# Mutating a nanobody against an HpcH/HpaI aldolase/citrate lyase domain-containing protein

The surface to be covered is mainly a helix and the short tail that follows it, at the C-terminal end of an HpcH/HpaI aldolase/citrate lyase domain-containing protein from Alphaproteobacteria. Along it, acidic and aromatic side chains give way to small alanines and serines, then to a lysine and a terminal valine. The binder is a 120-residue nanobody.

Target sequence: MGAGHFDLRGRLATGEPFLFSWMSIPSANLAAQVARLPFDGVCLDMQHGMIGFSDAVPMIAAINAAGRPAIVRSLWNDPGIPGQALDAGAAAVICPMINSRTQAEALVRAAKYPPAGGRSWGGYTALQASGLTAAEYLGNANRMTMVFAMIETVEALTNVEEIAATPGLDGLFVGPSDLSIALSNGTGIDKTGPATLAAMEKVVAAAKRNGLVAGAFGGNADVISAYMNLGFTFFAAAVDVDLLHWGAASLMASFKPV

Starting nanobody: QGQLVESGGGLVQPGGSLRLSCADAGSSSRILAMGWYRQAPGKERELVARISDLGVIRYADFVKGRFTISRDNAKSTLYLQMNSLKPEDTAMYYCAKLVLYSGGYEERYWGQGTRVTVSA

Computed backbone of the complex, before any changes:
């Protein structure tokens, strides 16, 4: 067992809720601080955050050094990006806008070594951090890493059983803001509205039937609690900038008029 | 859902007491503070008392120890205990809450009010 490896798969297999922070700010120093917060892991948002890959590399290292799993929310389903994130030492990749089994298969092909996929060899940082020999890493990497398909469109929801059945996929991850926008055809965001919750029930059922982890973006305690009641176990709990806003606003509310 | 419903107003004689209640039937959004305001006819709405999410309380100067604000988080209810009432306390009393949303947006919500009349 490599000294720098967090067993994310084993932790999620317990079924206990796993609540991680979500970073948009490109700072390894901040990543080190966020990793010390009482979240179970730290996700780096390369899609909507200000985090490029050169930012992500030292951030992943800082998170791993704190003993937390680093998770990367990749850019739009570019086949090269999942492998790069895993090569940098991420324990998991969440890939946005997966709408079909064909796209899920492409994601697995990018993220997993043969026979499960076609991930390209060259993950020097991940190999070094694992403490394994190259042969041991190759033989274990597919178990040591996890790949999630984001479900956030009507098309993805329609195809969710086929997506969930994709060999080598480890989880589904719901983006409920995008999903609720799609379900209302652009008229609103309602993360706990009846249509959104019904869609999320469908996603979690598909995940469970196929032995996958079911995760979702939460963002606050009420939303997370609602999704836990549906059977989700893997949550983006809070965004770094929102934590800063909350702490400051909460302190200052004691000294301002309402 | 930012629905605030006040109750407990009414007619009372000078020196009497009333307890106002404000039920928050809304979502469990991040509430930064809650408070009571009042508005007498022809006058501007003014702060009576407020309590922050950290439990820090402020009273308007005219309260002078006569009113007590409290919050029951289990019932999602804000209270104002009003003792030693005076005719100048006659007003519509409004509950307010200050809510923080993602992206740093703060928004204030008001109830519809409950009428307090203090007369001999």
């Amino acid at each position: 067992m490599g000294a720098g490896h967090f067993d994310l798969r084993g932790r999620l297999a317990t079924g206990e809720p796993f609540l991680f922070s979500w970073m948009s700010i490109p700072s390894a120093n901040l990543a080190a601080q966020v990793a010390r917060l009482p979240f179970d892991g730290v996700c780096l948002d390369m899609q909507h955050g200000m985090i490029g890959f050169s930012d992500a590399v030292p951030m992943i290292a800082a998170i791993n050094a704190a003993g937390r799993p680093a998770i990367v929310r990749s850019l739009w389903n570019d086949p090269g990006i999942p492998g790069q994130a895993l090569d940098a030492g991420a324990a998991a990749v969440i890939c946005p806008m997966i709408n079909s089994r064909t796209q899920a298969e492409a994601l697995v092909r990018a993220a997993k070594y043969p026979p499960a996929g076609g991930r390209s060899w060259g993950g020097y940082t991940a190999l070094q951090a694992s403490g394994l020999t190259a042969a041991e890493y190759l033989g274990n990497a597919n178990r040591m890493t996890m790949v999630f398909a984001m479900i956030e469109t009507v098309e993805a929801l329609t195809n969710v059983e086929e997506i969930a059945a994709t060999p080598g996929l480890d989880g589904l991850f719901v983006g409920p803001s995008d999903l609720s926008i799609a379900l209302s055809n652009g008229t609103g965001i309602d993360k706990t509205g009846p249509a959104t919750l019904a869609a999320m029930e469908k996603v979690v059922a598909a995940a469970k039937r196929n032995g996958l982890v079911a995760g979702a973006f939460g963002g606050n305690a009420d939303v997370i609690s609602a999704y836990m009641n549906l059977g989700f176990t893997f949550f983006a709990a809070a965004v770094d900038v929102d934590l800063l806003h909350w702490g400051a606003a909460s302190l200052m509310a004691s000294f301002k008029p309402v | 859902q930012g629905q605030l419903v006040e109750s407990g107003g009414g007619l009372v004689q000078p020196g009497g007491s009333l307890r106002l209640s404000c039920a928050d039937a809304g979502s469990s959004s991040r509430i930064l503070a809650m408070g009571w305001y009042r508005q007498a006819p022809g006058k501007e709405r003014e702060l009576v008392a407020r309590i922050s999410d950290l439990g820090v309380i402020r009273y308007a100067d005219f309260v002078k120890g006569r009113f007590t604000i409290s919050r029951d988080n289990a019932k999602s209810t804000l209270y104002l205990q009003m003792n030693s009432l005076k005719p100048e306390d006659t007003a519509m009393y409004y509950c307010a809450k200050l809510v923080l949303y993602s992206g740093g947006y703060e928004e204030r919500y008001w109830g519809q009010g409950t009428r307090v009349t203090v007369s001999a």

All structures and binding effects here are computed rather than measured. Numbering runs sequentially along each chain and follows no antibody scheme. Mutations are always in the binder, and each design is made from the running best.

At the start, the binder's CDR1 and CDR3 loops meet the target helix around Trp246 and Ala249. CDR2 hydrogen-bonds to target Ser250, Ser254 and the backbone of the tail.

## Arg108Glu

After Arg108Glu, predicted affinity is about the same. In CDR3, arginine rests against target Val258 and hydrogen-bonds to its backbone, whereas glutamate forms a salt bridge with target Lys256. Binder Tyr37 and Arg50 give up some hydrogen bonding while Leu32 and Leu47 gain packing. The exchanges seem to cancel, and the start remains the running best.

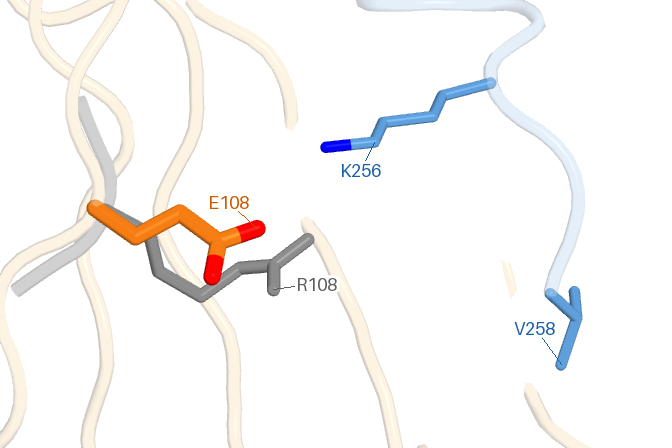
Arg108Glu, with the old side chain gray, the new one orange, and target Lys256 and Val258 blue. Only one of the repeated predictions is pictured each time, with dashes for its possible hydrogen bonds; only those that persist from model to model count as bonds in the text.

## Ser52Tyr, Val56Tyr, Leu100Asn and Ser102Lys

My read on these four mutations is a large predicted loss of affinity. Beforehand, binder Ser52 and Val56 touch target Ser254, Leu100 covers target Trp246 and Ala249, and Ser102 hydrogen-bonds to target Asp242. The mutant cannot be placed reliably, so crowding in CDR2 and lost hydrophobic contact in CDR3 are only possible explanations.

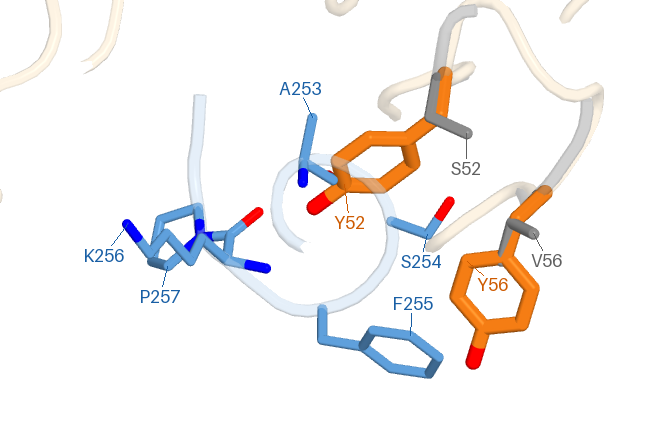
Val56Tyr and Ser52Tyr, overlaid on the earlier pose beside target Ala253 through Pro257.

## Tyr101Gly, Tyr105Glu, Glu106Arg and Arg108Glu

For this CDR3 set, the predicted outcome is a large loss of affinity. Neither original tyrosine holds a steady target contact, Glu106 grazes target Ala249, and Arg108Glu alone is about neutral. With no dependable mutant pose, the contacts explain little, though glycine and the rearranged charges might unsettle the loop.

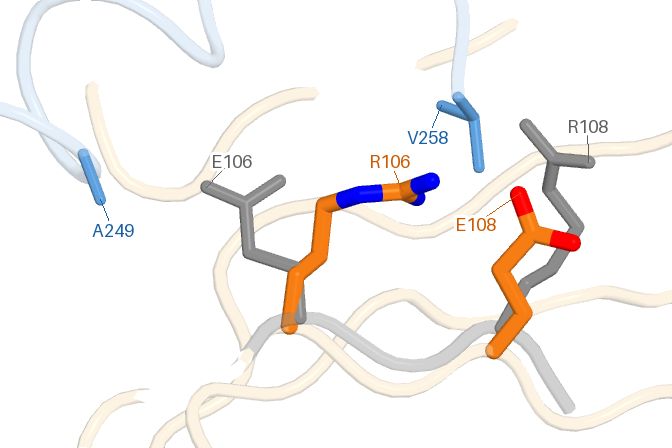
Glu106Arg and Arg108Glu, overlaid on the earlier pose with target Ala249 and Val258.

## Asp53Tyr and Val56Tyr

Compared with the running best, the binder carrying Asp53Tyr and Val56Tyr shows a loss of predicted affinity. In CDR2, Asp53 hydrogen-bonds to target Ser250 and Val56 lies against target Ser254. Large rings may fit poorly over these serines, but their placement is uncertain.

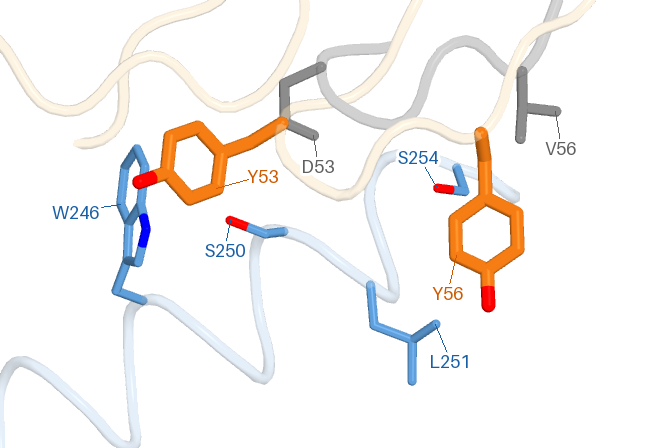
Asp53Tyr and Val56Tyr with target Trp246, Ser250, Leu251 and Ser254.

## Arg58Asp and Leu100Phe

The Arg58Asp, Leu100Phe mutant is expected to bind more tightly than the running best. Phenylalanine keeps leucine's contacts with target Trp246 and Ala249 and also reaches His245, so a broad ring plausibly suits this aromatic patch. Binder Arg30 and Arg50 gain hydrogen bonds to the target backbone at Gly219 and Ala253, respectively.

Position 58 in CDR2 has no steady contact before or after, although its charge reversal could still contribute. Both mutations carry forward.

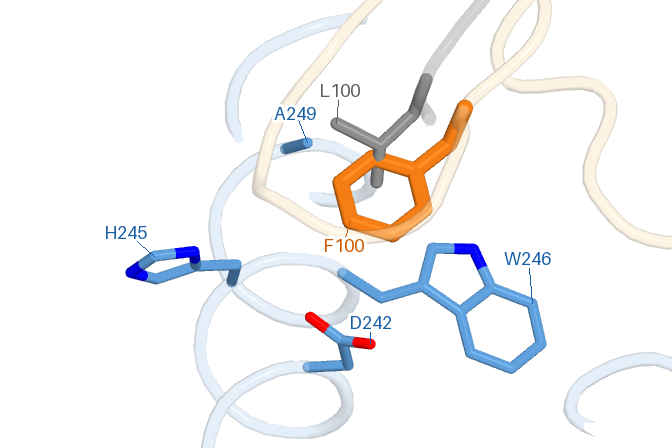
Leu100Phe with target Asp242, His245, Trp246 and Ala249.

## Ala33Leu

After Ala33Leu, computed affinity is higher. This CDR1 position only brushes the target, at Val258 as alanine and at Ala253 as leucine. Elsewhere, binder Leu98 now packs against target Lys256, and binder Glu106 forms a salt bridge with it. Binder Ser52 lets go of target Ser254, and Arg50 of target Ala253.

The larger side chain may act indirectly, by shifting how the nanobody sits on the tail. Leu33 is kept.

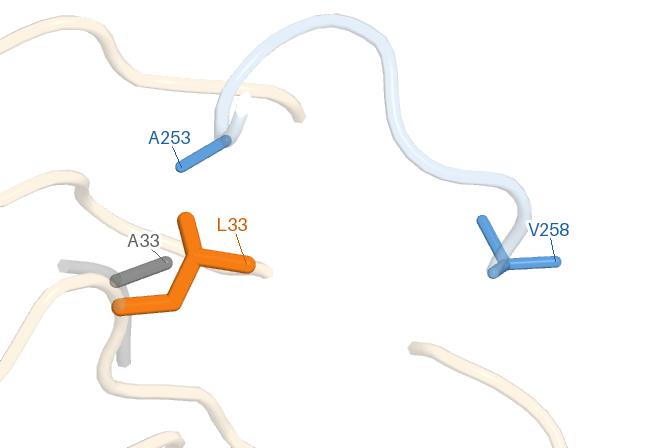
Ala33Leu with target Ala253 and Val258.

## Arg30Lys, Leu32Val, Arg50Lys and Val56Ala

I read the prediction for these four as a steep fall in affinity. Both original arginines hydrogen-bond to the target backbone, while Leu32 and Val56 touch target Ala249 and Ser254. No reliable pose emerges. Lysine keeps the charge but lacks arginine's branched hydrogen-bonding group, and the shortened hydrophobic residues may no longer reach the helix.

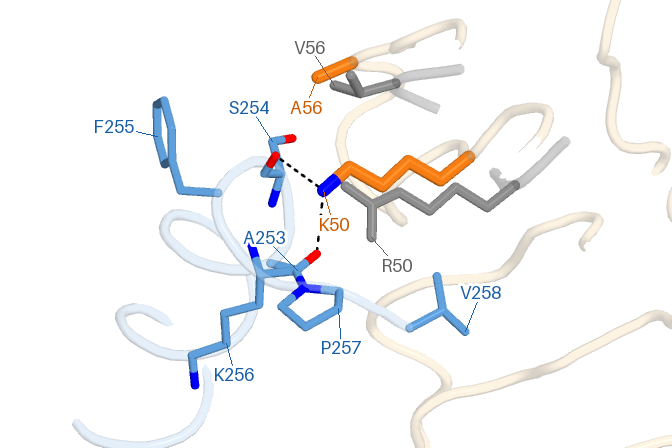
Arg50Lys and Val56Ala with target Ala253 through Val258.

## Arg30Asn and Val56Ile

For Arg30Asn with Val56Ile, the predicted outcome is a loss of affinity. Asparagine in CDR1 still touches target Trp246 but lacks arginine's hydrogen bond to the backbone of target Gly219. Isoleucine sits on target Ser254 as valine does. Shorter reach at position 30 is a reasonable suspect, though neither mutation is tested alone.

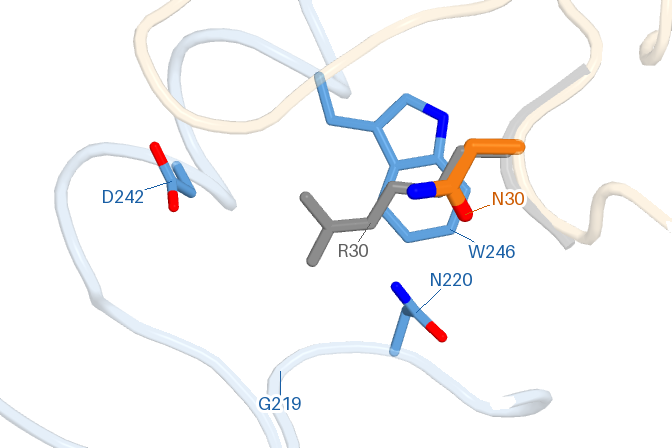
Arg30Asn with target Gly219, Asn220, Asp242 and Trp246.

## Ser102Asp and Gly104Trp

Relative to the running best, the binder carrying Ser102Asp and Gly104Trp shows a gain in modelled affinity. Glycine scarcely meets target His245, whereas tryptophan spreads over Val241, Asp242 and His245 and hydrogen-bonds to Asp242. An indole offers both a wide face and an NH donor, which appears to suit this mixed surface.

Position 102 trades its hydrogen bond to target Asp242 for a salt bridge with target Lys191, though it now places a negative charge near Asp242. That target aspartate also loses a hydrogen bond from binder Gly103 and gains a salt bridge with binder Arg30. Both mutations carry forward.

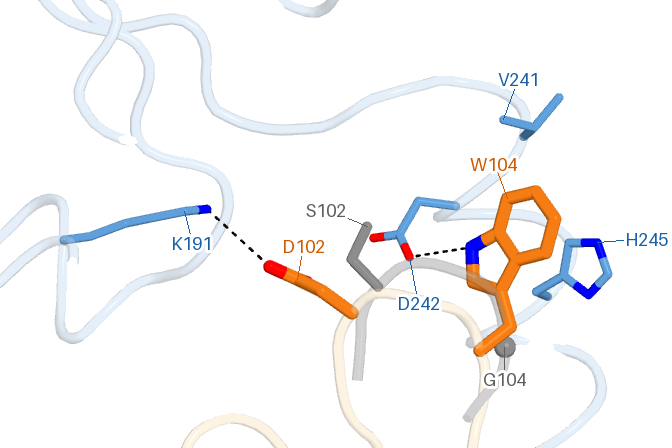
Gly104Trp and Ser102Asp with target Lys191, Val241, Asp242 and His245.

## Ser28Leu, Arg30Lys, Arg50Pro and Asp53Ser

This quadruple mutant is expected to bind far more weakly than the running best, and its pose is unresolved. It replaces the binder's polar links to target Gly219, Asp242, Ser250, Ser254 and Lys256. Proline cannot supply Arg50's hydrogen bonds and may distort the strand, but the blame cannot be assigned to one mutation.

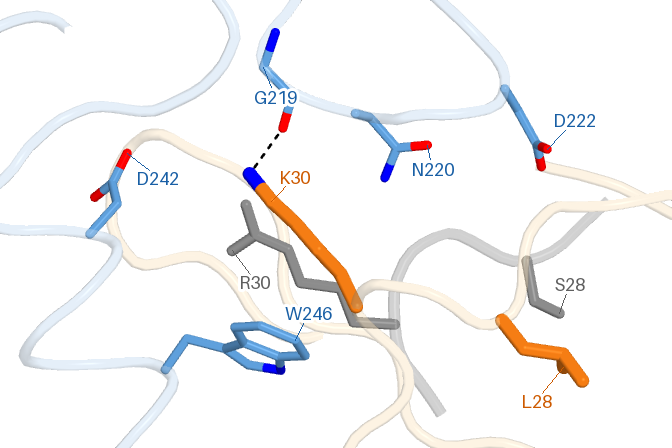
Arg30Lys and Ser28Leu with target Gly219, Asn220, Asp222, Asp242 and Trp246.

## Trp104Gly and Arg108Glu

After Trp104Gly and Arg108Glu, predicted affinity is lower. The indole's packing and hydrogen bond shrink to a faint touch on target His245, and binder Arg30 loses its salt bridge to target Asp242. Position 108 has no steady contact in either form, so the missing ring is the likelier cause.

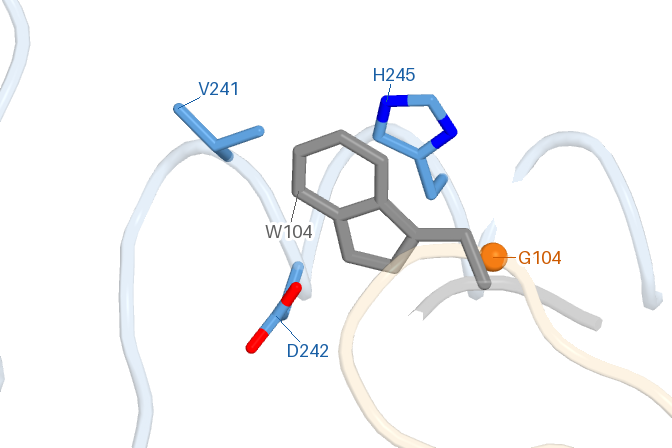
Trp104Gly with target Val241, Asp242 and His245.

## Ser27Asn, Tyr101Leu, Tyr105Glu and Arg108Glu

My read on this combination is a predicted gain in affinity. Ser27 only skims target Asp222, and asparagine makes no lasting contact. Nor do the three CDR3 positions, before or after. Binder Asp102 is no longer close to the like charge of target Asp242, which may ease repulsion, while binder Leu32 leaves target Ser250. Direct contacts do not explain the gain. All four mutations are kept.

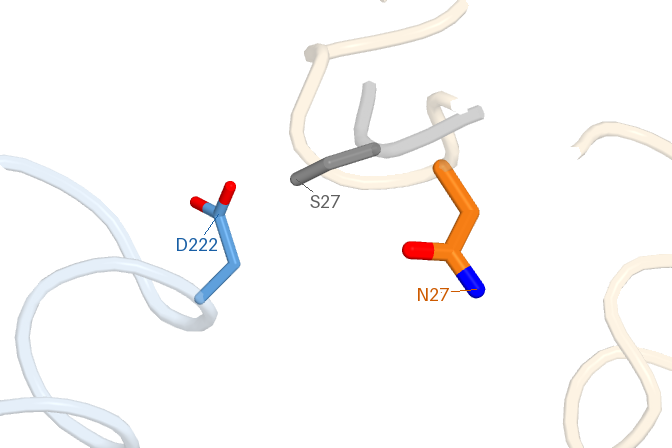
Ser27Asn with target Asp222.

## Asp53Leu and Phe100Tyr

For Asp53Leu with Phe100Tyr, the computed outcome is a large loss of affinity. Leucine touches target Trp246 but cannot keep aspartate's hydrogen bond to target Ser250. Nearby, binder Leu54 also leaves Ser250, and Arg50 releases the backbone of target Ser254.

Tyrosine preserves the ring's packing and adds a hydrogen bond to the Trp246 backbone, and binder Ser29 and Ser52 gain hydrogen bonds too. New bonds evidently need not mean improvement: disturbing CDR2 or burying a hydroxyl may cost more.

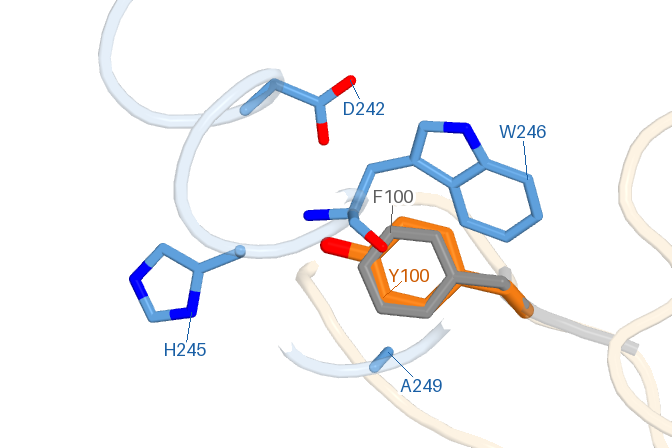
Phe100Tyr with target Asp242, His245, Trp246 and Ala249.

## Ser28Asp, Leu32Asp, Val56Asn and Asp102Asn

Against the running best, the binder carrying these four shows a severe loss of predicted affinity. It has no trustworthy pose, but the old contacts suggest reasons. Asp28 would face the acidic target Asp222, Asp32 would put charge on nonpolar target Ala249, and Asn102 cannot form a salt bridge with target Lys191.

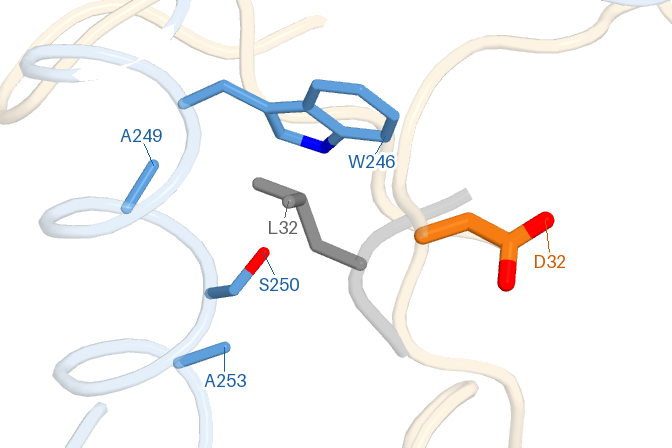
Leu32Asp, overlaid on the earlier pose with target Trp246, Ala249, Ser250 and Ala253.

## Arg30Asn, Leu33Glu, Asp53Asn and Trp104Gly

This mutant is predicted to bind much less tightly than the running best. It removes Arg30 and Trp104, both partners of target Asp242, puts charge where Leu33 now rests on target Ala253, and alters the partner of target Ser250. Any of these could matter, and the new geometry is too uncertain to say which.

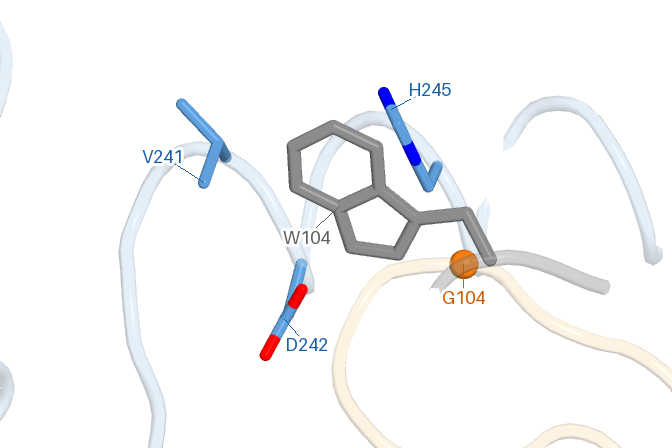
Trp104Gly beside target Val241, Asp242 and His245.

## Ser28His, Leu32Thr, Phe100Ile and Trp104Phe

After these four mutations, modelled affinity is far lower, with no convincing placement. The original residues touch target Asp222 and the helix from Val241 to Ala249. Threonine and isoleucine offer less nonpolar surface than the residues they replace, and phenylalanine lacks the indole NH, so several losses may add up.

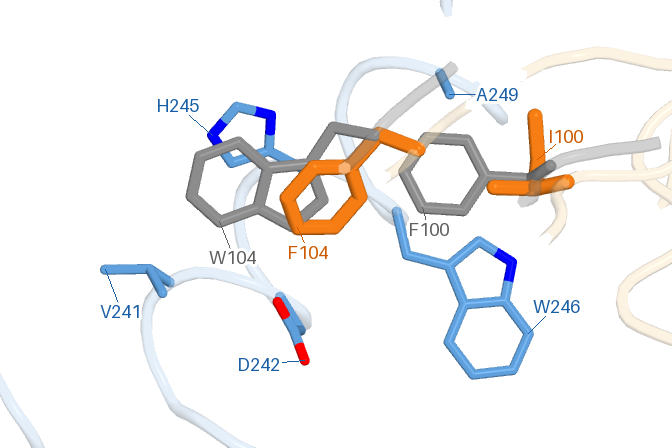
Trp104Phe and Phe100Ile with target Val241, Asp242, His245, Trp246 and Ala249.

## Trp104Ser

I read Trp104Ser as a predicted loss of affinity. Serine still touches target His245 but gives up Val241 and Asp242. Contacts shift elsewhere too, with binder Ser52 regaining target Ser254 and Leu54 leaving target Ser250. This single mutation isolates the value of tryptophan, which probably lies in its breadth and its hydrogen bond.

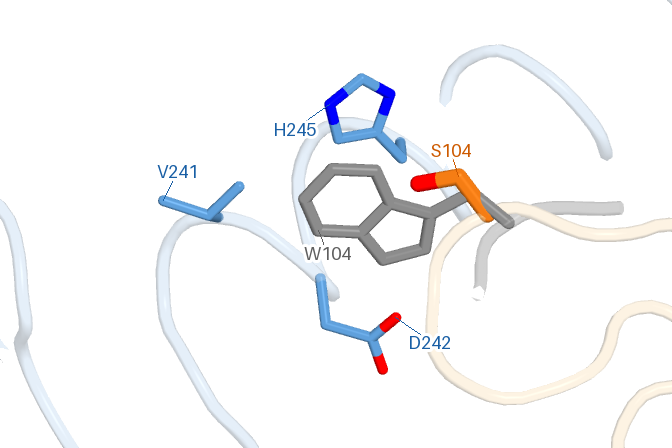
Trp104Ser with target Val241, Asp242 and His245.

## The overall best design

The best design comes from the Ser27Asn, Tyr101Leu, Tyr105Glu and Arg108Glu step, and it inherits Ala33Leu, Arg58Asp, Leu100Phe, Ser102Asp and Gly104Trp. Its predicted binding is far better than the start's, with moderate confidence in the modelled interface.

Final sequence: QGQLVESGGGLVQPGGSLRLSCADAGNSSRILLMGWYRQAPGKERELVARISDLGVIDYADFVKGRFTISRDNAKSTLYLQMNSLKPEDTAMYYCAKLVFLDGWEEEEYWGQGTRVTVSA

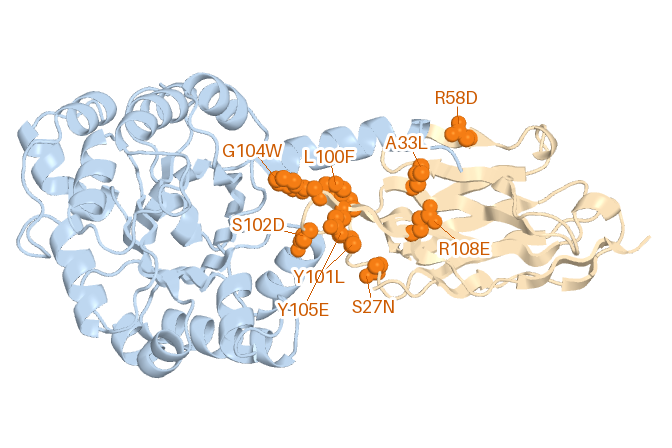
The final complex, with the target pale blue, the binder pale orange and side chains that differ from the start as orange spheres.

## What this target wants

The predictions favor aromatic CDR3 side chains on the helix: tryptophan at 104 over target Val241, Asp242 and His245, and phenylalanine at 100 over His245, Trp246 and Ala249. They also favor leucines at binder positions 32 and 33, against target Ala249 and Ala253. Only Trp104 and Leu33 have support from single mutations.

Around this core, the favored design pairs binder Arg30 with target Asp242, and binder Asp102 and Glu106 with target Lys191 and Lys256. In CDR2 it keeps Arg50 for the target backbone, Asp53 for target Ser250 and a compact Val56 for target Ser254.

The predictions argue against shrinking position 104. More tentatively, since these changes come in combinations, they disfavor tyrosines at 52, 53 and 56, acidic residues facing the helix's alanines, and replacing Arg30, Arg50 or Asp53, even with similar residues.